# Editing a nanobody against a DUF3291 domain-containing protein

The target is a DUF3291 domain-containing protein: MHLAEFNFGTLKHPFDDPRIADFQNNIDRVNAVAERSLGFVWRLSDEDMESVQEDQEGPLALRPNTASTLSVWTDAQSLFHFVEKTLHAQFMRRAHEWFVPDDRGHLVMWWIEEGHKPTVADALQRWTLLQSQGPGEHGFGAAELATLINGSSARVS

The starting nanobody, numbered sequentially rather than by an antibody scheme: QVQLVETGGGSVQAGDSLTLSCAASERIPNLLELGWYRQVPGKEREPVAALHIEGDSTNYADSVEGRFTISRDNAKNTMYLRMSSLKPEDTAVYYCAALYENPGGKPKDYWGQGTQVTVSS

Backbone model:
Amino acid sequence: MHLAEFNFGTLKHPFDDPRIADFQNNIDRVNAVAERSLGFVWRLSDEDMESVQEDQEGPLALRPNTASTLSVWTDAQSLFHFVEKTLHAQFMRRAHEWFVPDDRGHLVMWWIEEGHKPTVADALQRWTLLQSQGPGEHGFGAAELATLINGSSARVS
Amino acid sequence: QVQLVETGGGSVQAGDSLTLSCAASERIPNLLELGWYRQVPGKEREPVAALHIEGDSTNYADSVEGRFTISRDNAKNTMYLRMSSLKPEDTAVYYCAALYENPGGKPKDYWGQGTQVTVSS
């Protein structure tokens, strides 16, 4: 099993606005580090994610101006290290500069079979279930990830 | 363009220590990450150790955790991999890599030519 991760938020300004130009530079750096990280498997390309965002009949049609990332990792420890121990953490501390306060930091993770690629549509359904029903096999959040990292008897093998 | 040169490889016995060096030809602009990778013939290159500049943190493959240490000396534009308790399974060509960006450009990986490490039982 691999670990899928989807995060998203609404930008304060349109993608081409100078007031969020620094966001674009920083996300390019974060994505480059992710792709070189131990345990990185895959992420949805910038081109494919843009197509999903622009699809007026797609999963993000009612969420204009959304910035999102969809990725797959070999294990929870690898994802945790990337999120907490690299420049990703510095990027997240600056999120208030770019994202709407009430609509940011949305996150869902779930286990996926090796070789499978998740979709944004499935990720959003899992996030919705996480919000309405709490953690489960459908998806979990940052608190559950932290528990997996600290647990010595986790069922990871 | 920055060039990376690995040195310090060689043949050693199991249990020995060896330190690899990776010298950059000049100061690396907007450096994001330094890393060591290794490749056994017929297999894909695999990550061994990473040093994240912004996070000031290190990460290691499970097979080398506790035995290998990545570090750098900024004054010399040099990165190191200190390898201890070496095993025959550590036999590979070791590559250093830098992830950095030129002003106005996107981040890119740059690789050294590699240095052979051979560990005999």

All structures and outcomes here are computed predictions, and none has been checked by experiment.

## L99I

The binder's Leu99, in CDR3, rests against Ala32 and Val33 on a target helix. With isoleucine there, computed binding goes down sharply, and no reliable bound arrangement emerges. Isoleucine is equally hydrophobic but branches nearer the backbone, so shape probably matters here.

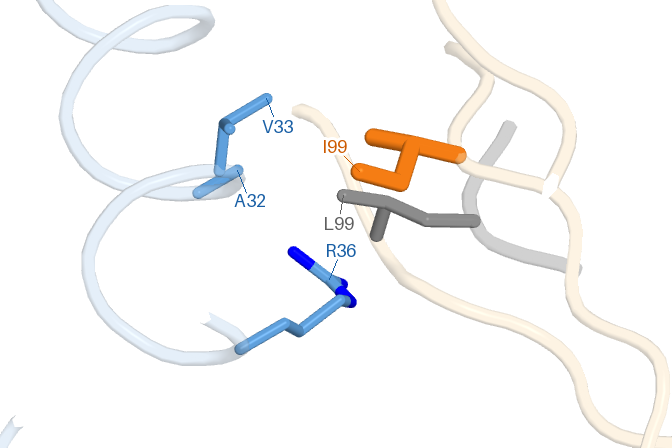
L99I beside target Ala32, Val33 and Arg36, with the old side chain gray, the new one orange and target residues blue. The close-ups each come from a single predicted structure, whose polar contacts are dashed; the discussion ignores those that don't recur across predictions.

## G55L

Gly55, in the binder's CDR2, has no consistent contact with the target. Leucine makes computed binding go up, and the edit is kept.

Leu55 lies against target Lys85 and Thr86, likely covering surface that glycine left bare. Other contacts shift too: the binder's Glu33 and His52 reach target Val33, and His52 hydrogen-bonds to the backbone of target Leu87. Meanwhile, binder Glu54 and Asp109 stop packing against Leu87 and Arg36, respectively.

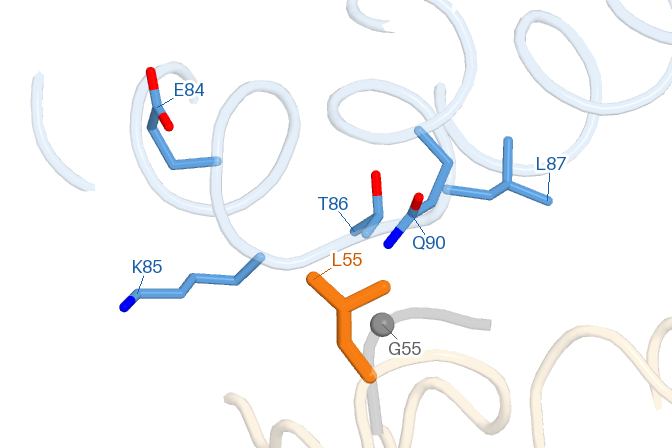
G55L with target Lys85, Thr86 and their neighbors.

## L99A

In the best design so far, Leu99 touches target Ala32, Val33 and Arg36. Computed binding goes down steeply with alanine, leaving the nanobody's placement uncertain. Taken with isoleucine, this suggests the site needs both leucine's reach and its shape.

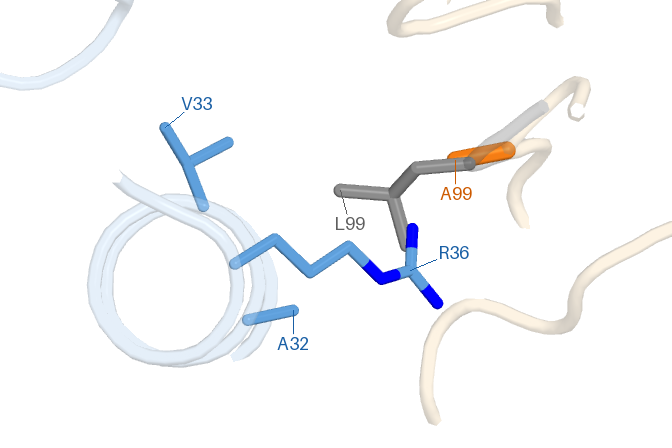
L99A near target Ala32, Val33 and Arg36.

## H52Y/G104D

The binder's His52, in CDR2, touches target Val33, Thr86 and Leu87 and hydrogen-bonds to the Leu87 backbone. Gly104, in CDR3, makes no lasting contact. Computed binding goes up for this candidate, and both edits carry forward.

Tyr52 keeps Val33 and Thr86, trades Leu87 for His81, and hydrogen-bonds to target Ser37. Asp104 stays clear of the target. Among other shifts, binder Lys106 gains a salt bridge to target Asp46. Tyrosine's longer, hydroxyl-tipped ring is a plausible cause, but the two edits cannot be credited separately.

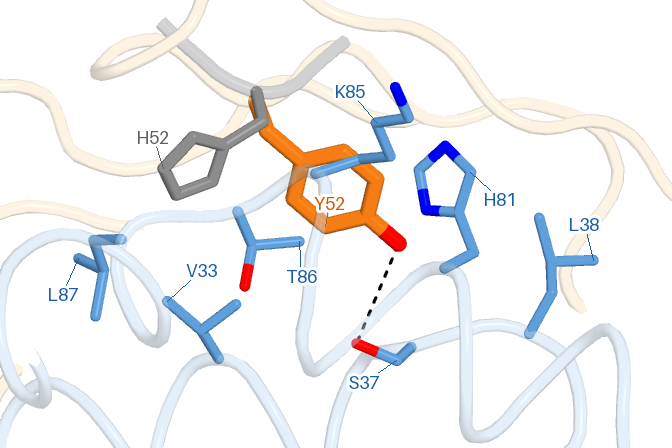
H52Y among target Val33, Ser37, His81, Thr86 and Leu87.

## L55S

This edit puts a small polar serine where the binder's Leu55 meets target Lys85 and Thr86. Computed binding goes down, so leucine stays. Ser55 hydrogen-bonds to the Lys85 backbone, which apparently does not make up for the lost packing in this design.

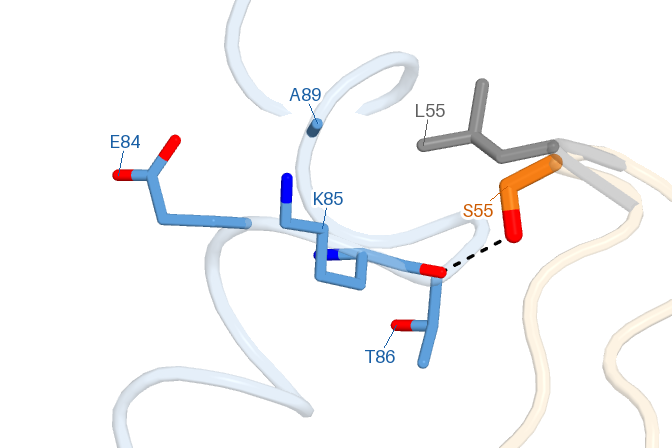
L55S next to target Lys85 and Thr86.

## L55N

Asparagine is about the size of Leu55 but brings a polar amide to target Lys85 and Thr86. Computed binding goes down by a wide margin.

Like serine, Asn55 holds only the Lys85 backbone. The links from binder Tyr52 to target Ser37 and from binder Lys106 to target Asp46 also disappear, so a wider disturbance may explain the larger drop.

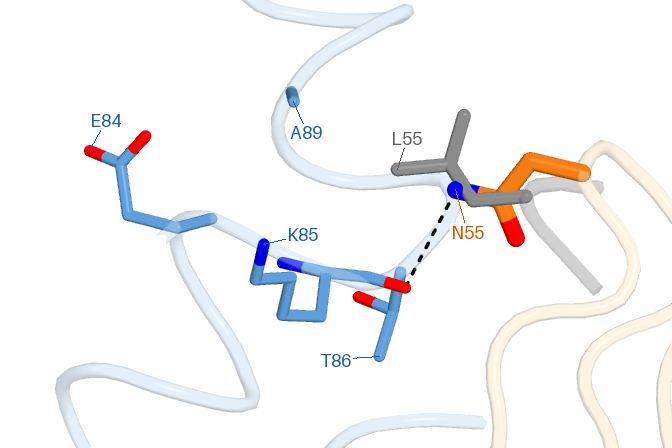
L55N alongside target Lys85 and Thr86.

## E33W

The binder's Glu33, in CDR1, now lies against target Arg36. With tryptophan in its place, computed binding goes up, making this the best design so far.

Trp33 touches the same arginine, so the contacts alone do not explain the gain. A broad aromatic ring may simply cover that side chain better, perhaps through a cation–π interaction.

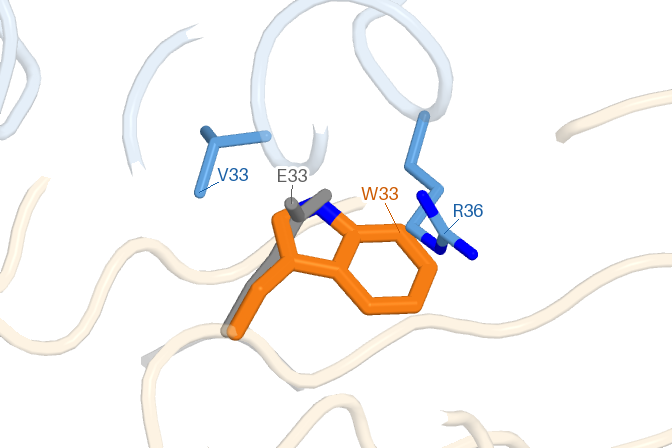
E33W with target Val33 and Arg36.

## N30S/K106S

The binder's Asn30, in CDR1, has no regular partner, while Lys106 touches target Asp28 and forms the salt bridge with Asp46. Computed binding holds about level, and neither edit is kept.

Neither serine engages the target, and binder Pro107 lets go of Asp28. The salt bridge seems dispensable, as exposed ones often are.

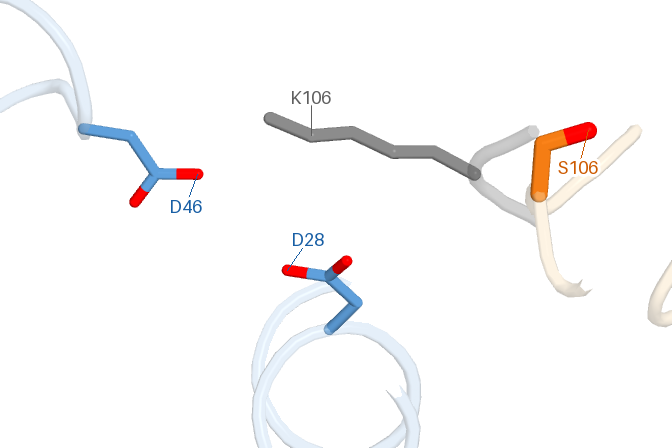
K106S with target Asp28 and Asp46.

## L55S again

Serine again replaces Leu55 at target Lys85 and Thr86, now in a binder carrying Trp33. Computed binding is essentially unchanged, and leucine remains.

This time Ser55 touches Thr86 as well as bonding to the Lys85 backbone. That contact may be what softens the edit, a reminder that a substitution's effect can depend on the rest of the design.

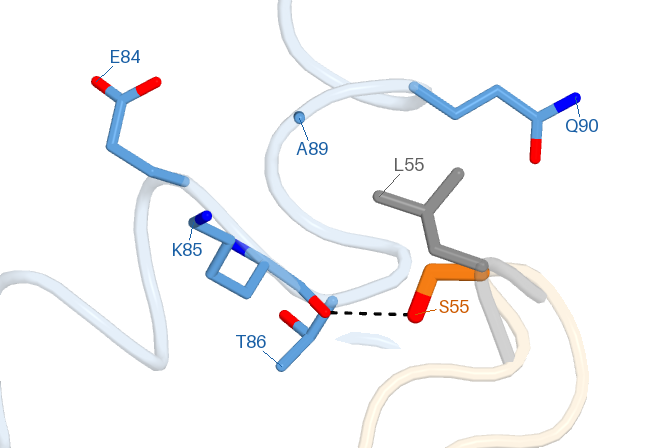
L55S near target Lys85, Thr86 and Gln90.

## P29D/P107L

The binder's Pro29, in CDR1, stays off the target, whereas Pro107, in CDR3, sits against target Asp28 and Ala32. Computed binding hardly moves, so both prolines stay.

Asp29 finds no partner. Leu107 keeps target Asp28 and swaps Ala32 for Arg29, while binder Lys106 loses both its contacts. This stretch of CDR3 appears to tolerate rearrangement.

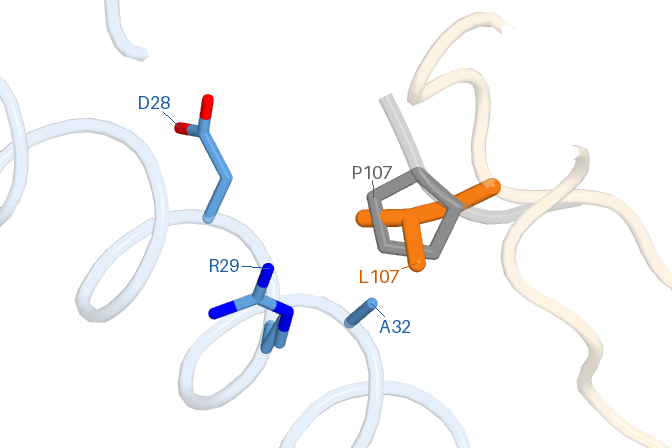
P107L beside target Asp28, Arg29 and Ala32.

## Y52K/S57T

Binder Tyr52 touches target Val33, His81 and Thr86 and bonds to Ser37. Nearby in CDR2, Ser57 leans on target Lys85 and hydrogen-bonds to its backbone. Computed binding goes down heavily, with no dependable model of the complex.

Lysine may be a poor substitute for a ring in this partly nonpolar site, or threonine's extra methyl may crowd Lys85. Either edit, or both, could be responsible.

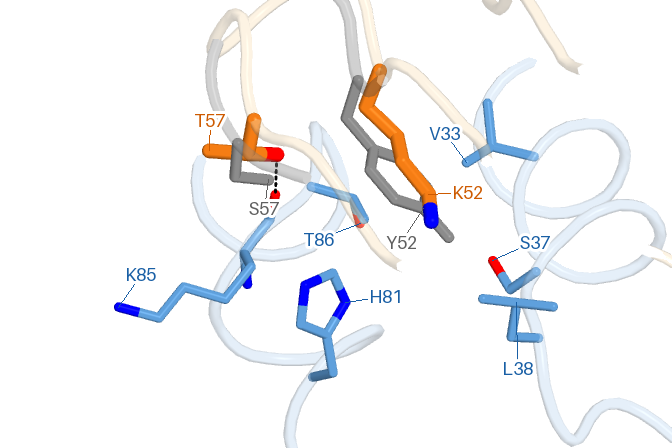
Y52K/S57T with target Val33, Ser37, His81, Lys85 and Thr86.

## Y52N

Here Tyr52 changes alone, from its place among target Val33, Ser37, His81 and Thr86. Computed binding goes down, and tyrosine is retained. Asn52 touches only Thr86, suggesting that it is too short to span the site as the ring does.

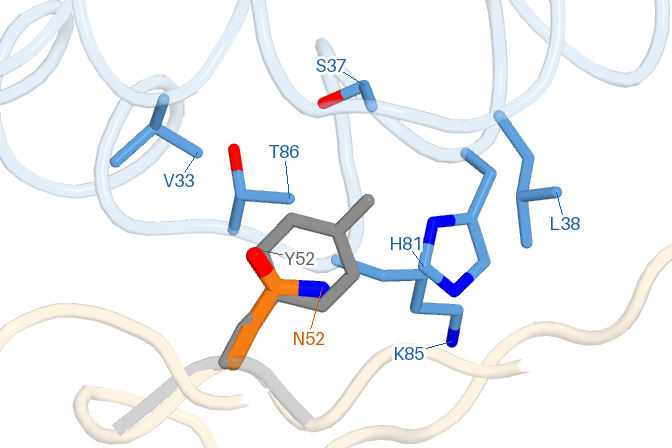
Y52N among target Val33, Ser37, His81 and Thr86.

## L31F

Leu31, in the binder's CDR1, makes no stable contact with the target. Phenylalanine leaves computed binding about where it was and is not adopted. The ring finds no partner either, so its extra bulk presumably has nothing to cover.

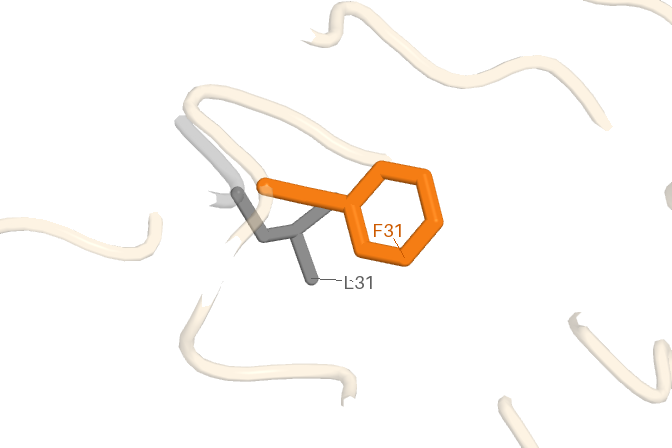
L31F, with no target residue close enough to be drawn.

## T58Y

The binder's Thr58, in CDR2, hydrogen-bonds through its backbone to target His81. Computed binding stays much the same with tyrosine, so threonine remains. Tyr58 only grazes His81, which suggests that little depends on this side chain.

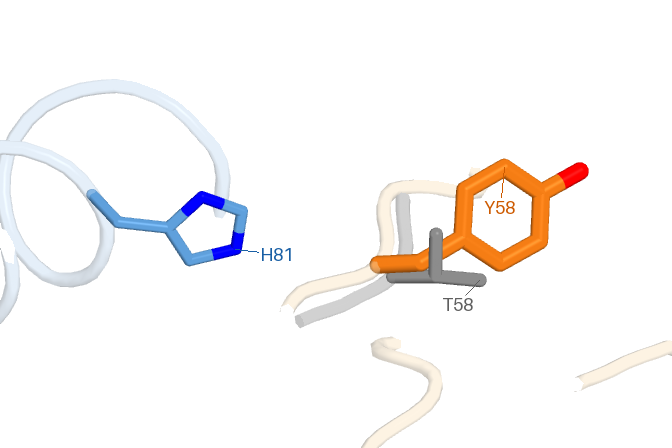
T58Y next to target His81.

## E54D/N59Y

In CDR2, binder Glu54 touches target Leu87 and Gln90, and Asn59 touches target Leu38 and His81. There is no real change in computed binding, and the pair is set aside.

Asp54 keeps both partners. Tyr59 keeps its own, adds target Gln77 and Ser78, and hydrogen-bonds to Ser78's side chain and backbone. The added contacts bring no net benefit, perhaps because these polar groups must give up water to form them.

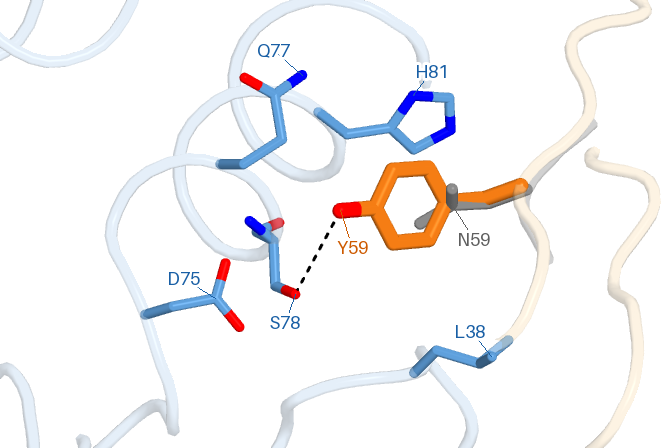
N59Y with target Leu38, Gln77, Ser78 and His81.

## L55V

Valine shortens the side chain that binder Leu55 lays against target Lys85 and Thr86. Computed binding is roughly steady, and leucine stays. Val55 touches target Thr86 and Gln90, while binder Glu54 loses Leu87. Keeping contact with Thr86 may be enough.

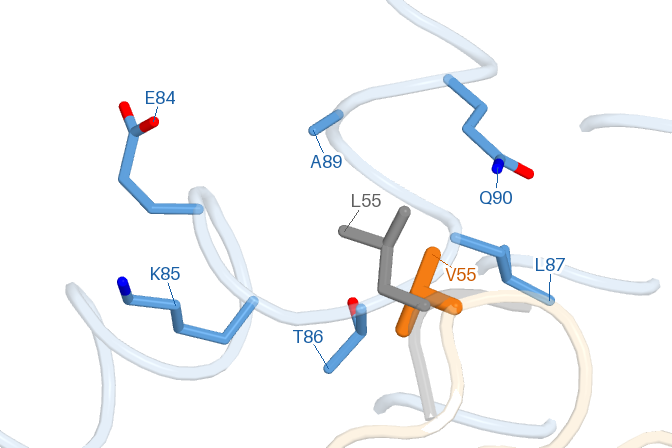
L55V near target Lys85, Thr86, Leu87 and Gln90.

## D109R

The binder's Asp109, in CDR3, forms a salt bridge with target Arg36. Reversing its charge makes computed binding go down drastically, and no convincing complex is predicted. The edit removes an attraction and probably sets two positive charges against each other.

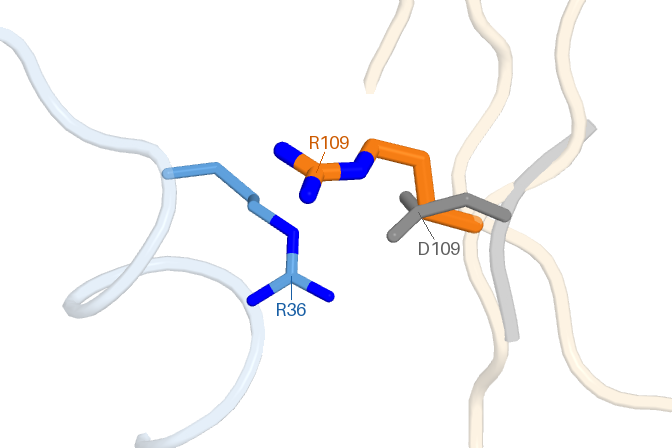
D109R with target Arg36.

## L55R

Arginine brings a long, charged side chain to Leu55's place against target Lys85 and Thr86. Computed binding shows little difference, so leucine is kept.

Arg55 preserves both contacts, probably with its hydrocarbon stem, and hydrogen-bonds to the backbone of target Glu84. Across this position, the variants that match leucine all touch Thr86, and those that fall short do not.

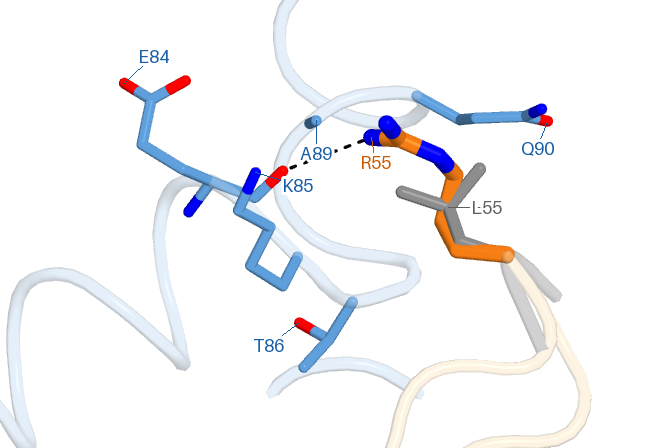
L55R beside target Glu84, Lys85 and Thr86.

## The overall best design

The best design carries E33W/H52Y/G55L/G104D. Its computed binding is far above that of the starting nanobody, and its interface is predicted with confidence.

Its sequence is: QVQLVETGGGSVQAGDSLTLSCAASERIPNLLWLGWYRQVPGKEREPVAALYIELDSTNYADSVEGRFTISRDNAKNTMYLRMSSLKPEDTAVYYCAALYENPDGKPKDYWGQGTQVTVSS

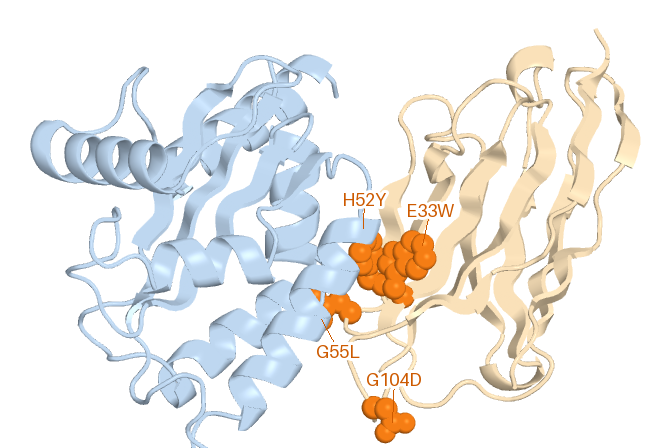
The final complex, with the target pale blue, the binder pale orange and the side chains that differ from the start as orange spheres.

## What this target wants from a binder

Along the target helix bearing Ala32, Val33 and Arg36, the predictions favor leucine at binder position 99, tryptophan at 33 and a negative charge at 109. They disfavor shortening Leu99, moving its branch point, or facing Arg36 with another arginine.

In CDR2, they favor tyrosine at 52, spanning target Val33, Ser37, His81 and Thr86, and a side chain at 55 that lies against Thr86. Leucine does this, and with Trp33 present, valine, arginine and serine fare about as well. Asparagine at either position, glycine at 55 and the Y52K/S57T pair are best avoided.

Binder Leu32 and Glu101 at target Arg29, and framework Pro47 at target Leu38, also line the modelled interface, but their preferences are untested. The edits tried at binder positions 29–31, 54, 58, 59, 106 and 107, mostly in pairs, make little predicted difference, even when they add hydrogen bonds or remove a salt bridge.